# Side-chain swaps in a minibinder against an HTH hxlR-type protein

The target is an HTH hxlR-type domain-containing protein from Actinomycetes.

Target sequence: MTTPQRSQPAHRSESQQQTEPIPALTRAFGLLGKRWTGLIIAALARSPAGFAQVRERVPGISDSMLSDRLGELTALDLVNRTVQPGLPTRTLYALTSHGNAFLIPLAALMVWAEEHLPASNSPTSAVPWGGHHANPEETR

Starting binder sequence: ELERRLEAAKRSPDAKERLVFYMYEESQRRVGGDPRTARAIVITVTALDAGDDAAADEALDEFERLLQ

Here is the predicted structure of the unmutated complex.
Amino acid sequence: MTTPQRSQPAHRSESQQQTEPIPALTRAFGLLGKRWTGLIIAALARSPAGFAQVRERVPGISDSMLSDRLGELTALDLVNRTVQPGLPTRTLYALTSHGNAFLIPLAALMVWAEEHLPASNSPTSAVPWGGHHANPEETR
Amino acid sequence: ELERRLEAAKRSPDAKERLVFYMYEESQRRVGGDPRTARAIVITVTALDAGDDAAADEALDEFERLLQ
Repeated sequence: MTTPQRSQPAHRSESQQQTEPIPALTRAFGLLGKRWTGLIIAALARSPAGFAQVRERVPGISDSMLSDRLGELTALDLVNRTVQPGLPTRTLYALTSHGNAFLIPLAALMVWAEEHLPASNSPTSAVPWGGHHANPEETR
Repeated sequence: ELERRLEAAKRSPDAKERLVFYMYEESQRRVGGDPRTARAIVITVTALDAGDDAAADEALDEFERLLQ
């Protein structure tokens, strides 16, 4: 299914849709151009995760920023938020079918970047997966 | 073969580039961009960037299974 667009009767490919001045690419970059969005989606690709676990997978993000981004992704139906009963109760975030479908273009973008945007000299500190603090290979 | 490529990718950015390109091309060719193979590619790349060898191994095993 397409990313969030106006609530329309299903599958209208009208001239109305095509008269929007902003093409689908601009809408896609409206999502991906926000800092952290792609990293959060990638972090959830591994497994559903609670708030603290997502934060651990996306080092450097503040709590307020993570909360805002997860809220936006949930509103777009890319992420599903559920409350797990327990002591304490836990909120669990997972990719929806739309979120999983987004991994197709995300993977393509990562592959393209590997070839055409070689790693900078900057250290990579961003992603300890699942609490592993693996020593990243030195990237150049 | 994929295991050999992954081991090289753990040591070298050039080998990582070749592995992820290979995985992407195989996914497109065999299954046409299935979200599950795409997921395995994303996990492999991010695990390699984090130096999480176990996660990379696991994601690659899943990728191979999905191509069967």

All structures and binding effects described here are computed predictions, not measurements.

## Ala38Trp, Ile43Gln and Thr46Asp

Predicted binding to the target under Ala38Trp, Ile43Gln and Thr46Asp is greatly impaired. In the starting binder's third helix, Ala38 rests against target Leu103 and Ile104, Ile43 meets target Ala45 and Arg46, and Thr46 grazes target Met110. The candidate has no reliable bound model. Added bulk and polarity may both suit this largely nonpolar surface poorly, but their effects cannot be separated.

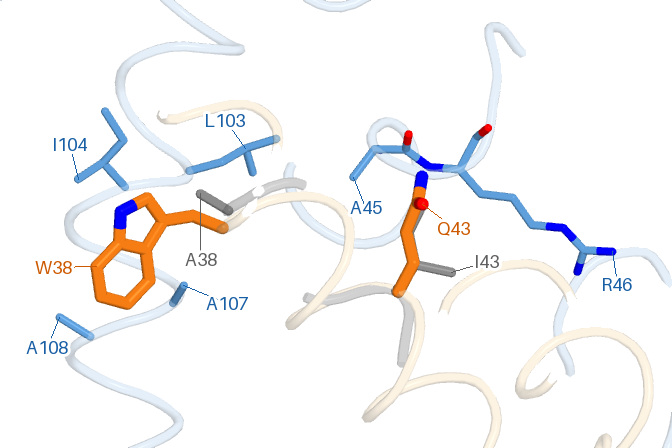
Ala38Trp and Ile43Gln laid onto the earlier pose, with old side chains gray, new ones orange and target residues, including Ala45, Arg46, Leu103 and Ile104, blue. Throughout, dashed lines are the polar contacts of just the one model drawn; the text follows the consensus of the predictions, so the two can differ.

## Ala38Leu

The modelled interaction between the target and the Ala38Leu variant suffers badly. Alanine fits a single methyl group against target Leu103 and Ile104, whereas the leucine variant cannot be placed with confidence. Since leucine is also nonpolar, lack of room is the likely problem.

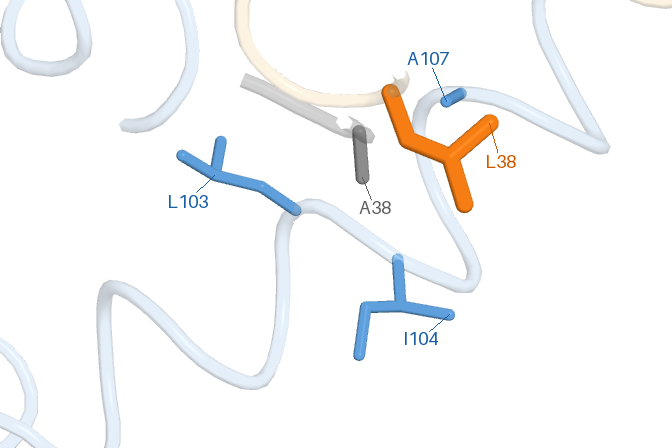
Ala38Leu beside target Leu103, Ile104 and Ala107.

## Lys16Arg, Val20Leu and Tyr24Pro

The variant with Lys16Arg, Val20Leu and Tyr24Pro is predicted to bind less tightly than the running best. In the binder's second helix, Lys16 forms a salt bridge with target Glu114, Val20 leans on the same residue, and Tyr24 covers target Ala108 and Val111. The new contacts are uncertain. Proline lacks a backbone amide hydrogen and may disrupt the helix, although it is not tested alone.

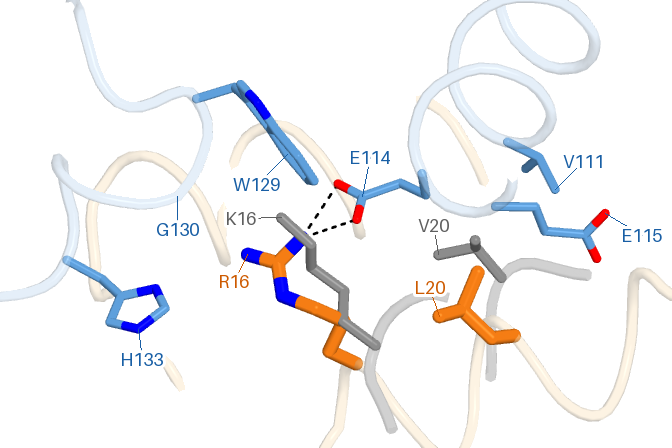
Lys16Arg and Val20Leu near target Val111, Glu114 and Glu115.

## Lys10Leu, Arg11His and Asp49Leu

The binder is changed by Lys10Leu, Arg11His and Asp49Leu. What follows for predicted binding is severe impairment. Binder Lys10 and Arg11, in the first helix, have no lasting contact with the target, while Asp49 lies near the similarly charged target Glu114. Removing that repulsion might seem helpful, yet no dependable complex emerges. The contacts do not explain the loss.

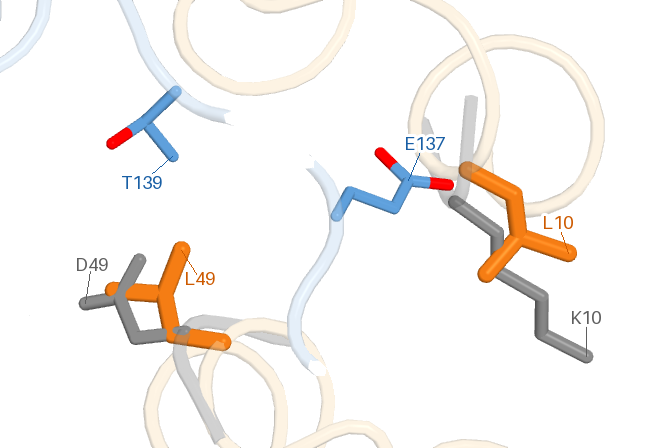
Asp49Leu and Lys10Leu laid onto the earlier pose, with target Glu137 and Thr139.

## Arg11Tyr, Gly33Met and Pro35Tyr

When Arg11Tyr, Gly33Met and Pro35Tyr enter the binder, predicted affinity falls sharply. Binder Arg11 makes no persistent contact, Gly33 brushes target Ile104 from a loop, and Pro35 sits against target Asn100, Ala101 and Ile104. The candidate's placement is unresolved. Glycine and proline have unusual backbone preferences, so replacing both could disturb the turn into the third helix.

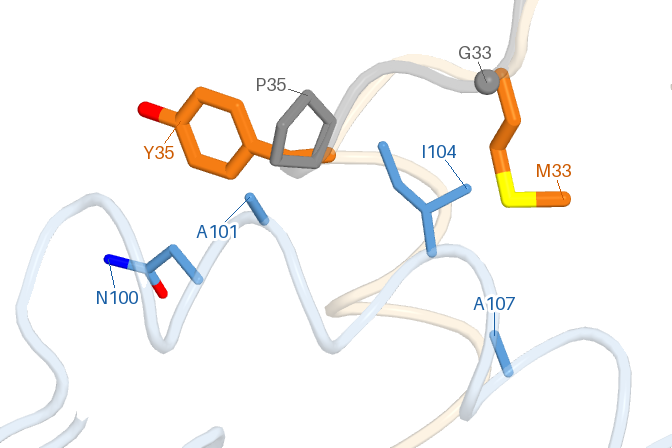
Pro35Tyr and Gly33Met near target Asn100, Ala101 and Ile104.

## Val42Glu

Computed binding under Val42Glu is impaired. Binder Val42 nestles among target Ala42, Ala107 and Met110, and the glutamate variant finds no convincing fit. Burying a carboxylate here probably costs it its surrounding water without supplying a compensating partner.

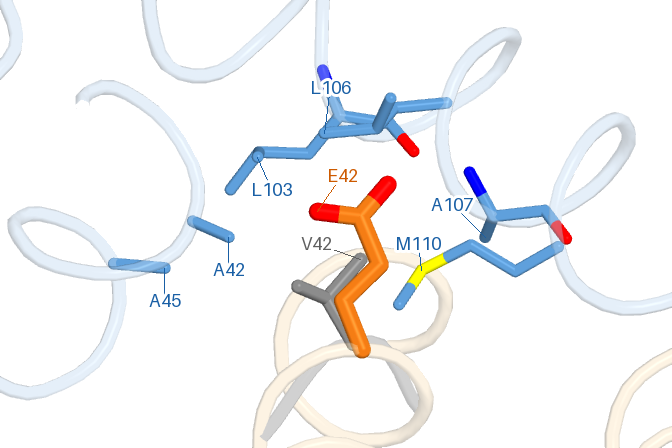
Val42Glu laid onto the earlier pose, among target Ala42, Leu106, Ala107 and Met110.

## Lys10Arg, Glu17Leu and Val45Ala

With Lys10Arg, Glu17Leu and Val45Ala, the predicted interaction suffers heavily. Binder Lys10 has no regular target partner, Glu17 lies against target Glu114 and Glu115, and Val45 touches target Met110. No trustworthy arrangement is found after the swaps. Lost packing against the methionine may outweigh any relief of charge repulsion, though neither effect is isolated.

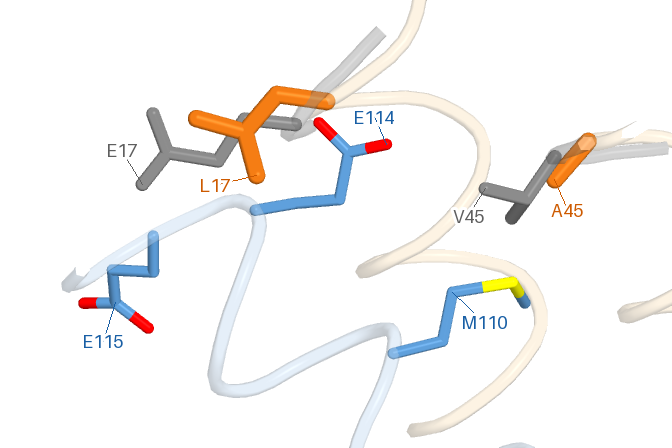
Glu17Leu and Val45Ala beside target Met110, Glu114 and Glu115.

## Thr46Arg

The Thr46Arg variant is expected to bind far less tightly than the running best. Threonine makes only glancing contact with target Met110, and the position of the arginine is uncertain. With so little contact to lose, the likelier cause is difficulty accommodating a long, charged side chain.

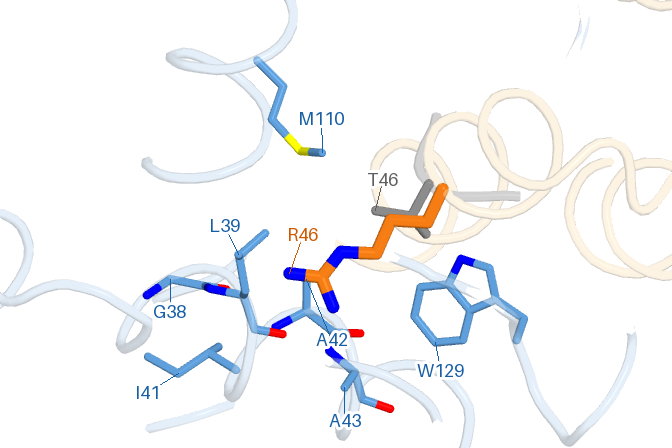
Thr46Arg laid onto the earlier pose, near target Gly38, Leu39, Ala42 and Met110.

## Tyr24Met

The binder is changed by Tyr24Met, and the predicted result is impairment. Tyrosine lies across target Ala108 and Val111, while the methionine variant gives no well-defined complex. A flexible nonpolar chain apparently cannot stand in for the ring in this background, for reasons the contacts leave open.

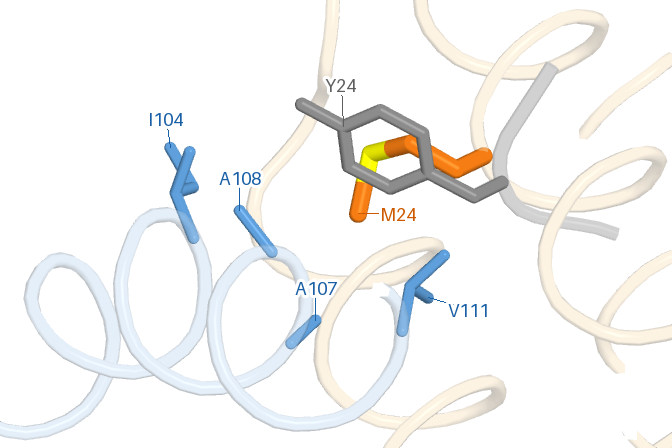
Tyr24Met facing target Ile104, Ala107, Ala108 and Val111.

## Asp34Pro

When Asp34Pro is put into the binder, computed affinity falls. This loop residue only skims target Ile104, and the variant cannot be positioned reliably. An aspartate just before a helix can cap it, so the cost may lie in the binder's own structure. The starting design remains the running best.

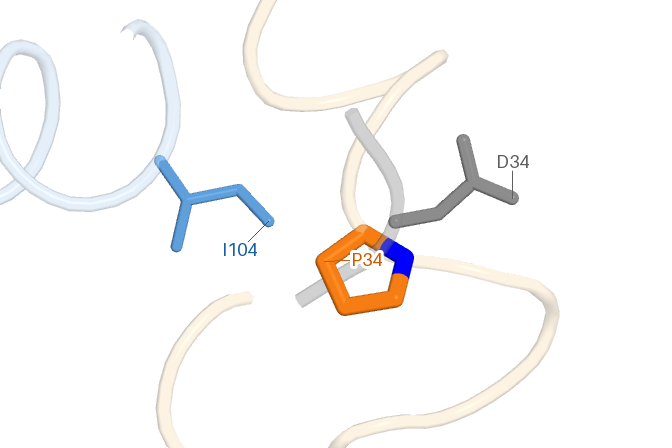
Asp34Pro laid onto the earlier pose, next to target Ile104.

## Phe21Val

Predicted binding under Phe21Val is greatly improved. In the binder's second helix, phenylalanine contacts target Val111, whereas valine contacts target Glu115. The neighbouring binder Val20 now reaches target Val111 as well as Glu114. One reading is that the ring is too bulky to let the helix settle well. This candidate becomes the running best.

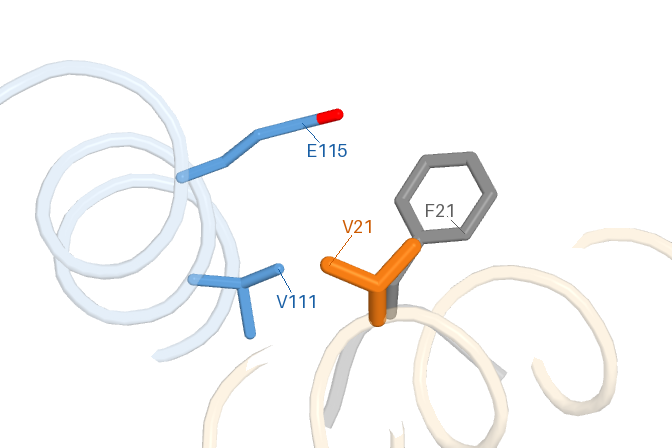
Phe21Val beside target Val111 and Glu115.

## Val20Tyr, Val21Asn and Val42Ile

The modelled interaction with the Val20Tyr, Val21Asn and Val42Ile variant suffers severely. Binder Val20 and Val21 together cover target Val111, Glu114 and Glu115, and binder Val42 meets target Ala42, Ala107 and Met110. Their replacements yield no credible bound structure. Crowding at binder position 20 or 42, or polarity at 21, could each contribute.

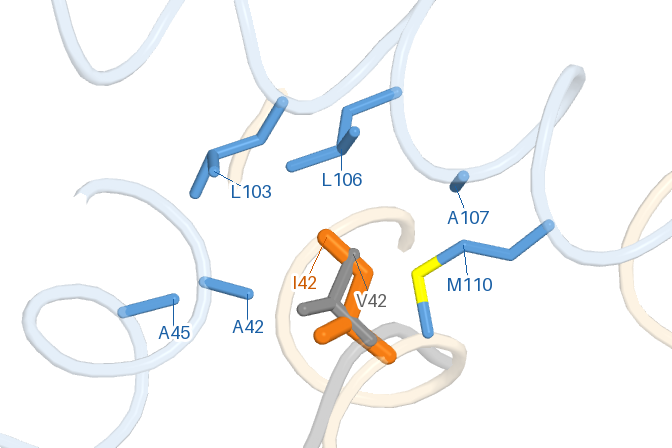
Val42Ile among target Ala42, Leu106, Ala107 and Met110.

## Glu17His, Val21Met and Arg39Val

The variant carrying Glu17His, Val21Met and Arg39Val is predicted to bind much less tightly than the running best. Binder Glu17 and Val21 both adjoin target Glu115. Binder Arg39 lies along target Leu103 and hydrogen-bonds to the backbone of target Ala45 and Arg46. The new geometry is unclear, but a valine side chain cannot make those bonds, and methionine may restore unwanted bulk at binder position 21.

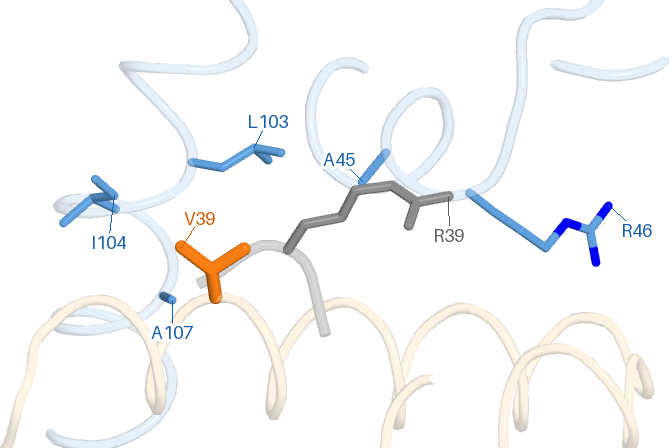
Arg39Val near target Ala45, Arg46 and Leu103.

## Glu17Arg, Tyr24Asn and Pro35Val

The binder is changed by Glu17Arg, Tyr24Asn and Pro35Val. What follows for predicted binding is enhancement. Binder Arg17 keeps the contacts with target Glu114 and Glu115 while removing a repulsion from the latter. Binder Asn24 retains target Val111 but gives up Ala108. Binder Val35 touches target Asn100 and Ile104, where proline in the running best touches only Ile104. Elsewhere, binder Ala38 loses target Leu103.

A better charge match is a plausible contributor, although no single swap can take the credit. All three are carried forward.

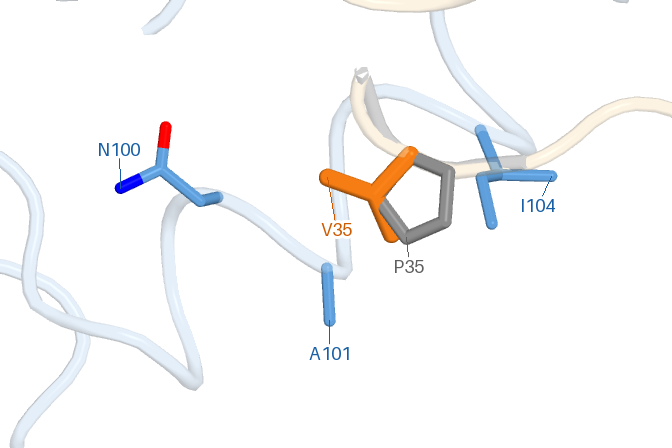
Pro35Val near target Asn100, Ala101 and Ile104, with the old binder laid onto the new pose.

## Val45Ile

When Val45Ile is introduced, predicted affinity rises. Both side chains press against target Met110, and the extra carbon of isoleucine may fill the space beside it more fully. The gain comes even though binder Val20 loses contact with target Val111, and the swap joins the running best.

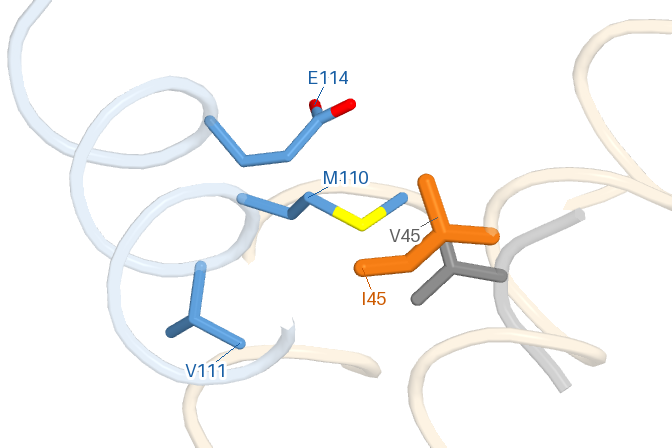
Val45Ile beside target Met110, Val111 and Glu114.

## Asn24Gln

Computed binding under Asn24Gln is roughly preserved. The longer amide reaches target Ala108 in addition to Val111, and binder Val20 regains target Val111. These added contacts bring no clear advantage, so the running best keeps asparagine.

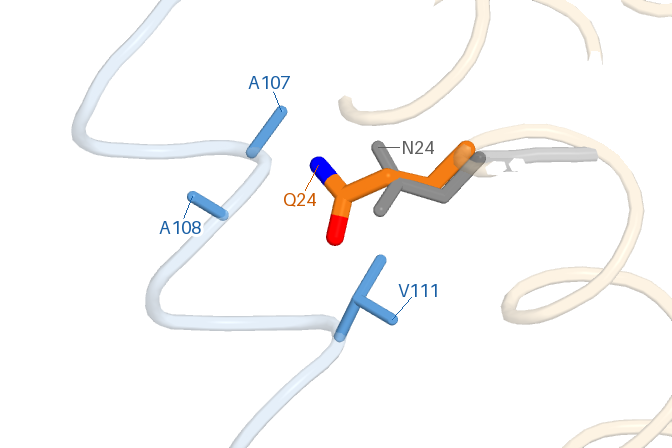
Asn24Gln facing target Ala107, Ala108 and Val111.

## Arg39His

The predicted interaction between the target and the Arg39His variant suffers greatly. In the running best, arginine rests on target Ala45 and Leu103 without its earlier hydrogen bonds. Histidine keeps both contacts and adds a hydrogen bond to the backbone of target Ala45. However, packing is lost between binder Lys16 and target Glu114, and between binder Val42 and target Leu106. The shorter ring may shift the binder at the expense of the wider fit, and the swap is not kept.

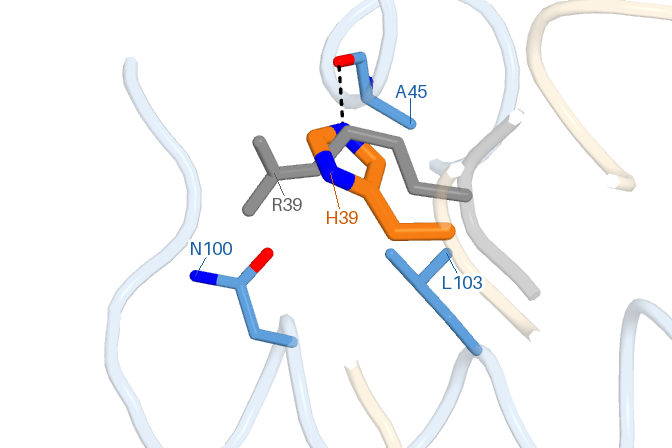
Arg39His near target Ala45, Asn100 and Leu103.

## Glu17Arg, Phe21Val, Tyr24Asn, Pro35Val and Val45Ile together

The best design overall carries these five swaps and is predicted to bind far better than the starting design.

Final binder sequence: ELERRLEAAKRSPDAKRRLVVYMNEESQRRVGGDVRTARAIVITITALDAGDDAAADEALDEFERLLQ

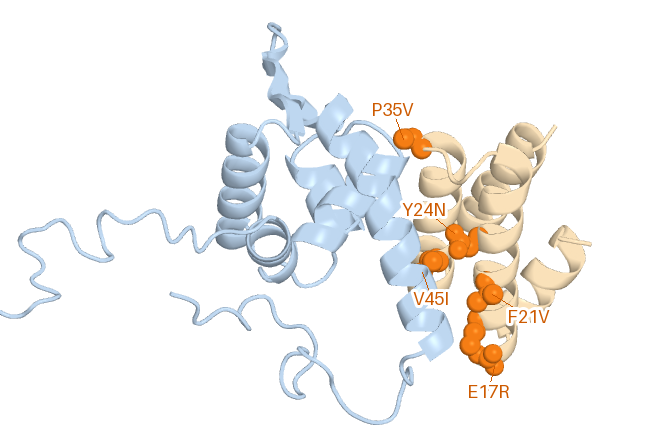
The whole final complex, with the target pale blue, the binder pale orange and side chains that differ from the start as orange spheres.

## What the predictions favor

The predictions favor a third helix that presents closely sized nonpolar side chains. Binder Ala38 meets target Ile104, Ile41 meets target Ala107, and Ile43 meets target Ala45 and Arg46. Binder Val42 sits among target Ala42, Leu106, Ala107 and Met110. Isoleucine is preferred to valine at binder position 45, and arginine is strongly preferred to histidine at 39.

On the second helix, they favor compact valine over phenylalanine at position 21, while asparagine and glutamine serve about equally at 24. The best design matches charges by setting binder Lys16 and Arg17 against the target's Glu114 and Glu115 patch, and binder Asp52 against target Arg46. Binder Arg17, Asn24 and Val35 are supported only as a group.

The predictions argue against bulk at binder position 38, glutamate at 42, arginine at 46, proline at 34 and, in the starting background, methionine at 24. An added contact or hydrogen bond is not sufficient reason to keep a swap, and is best weighed against the fit of both helices.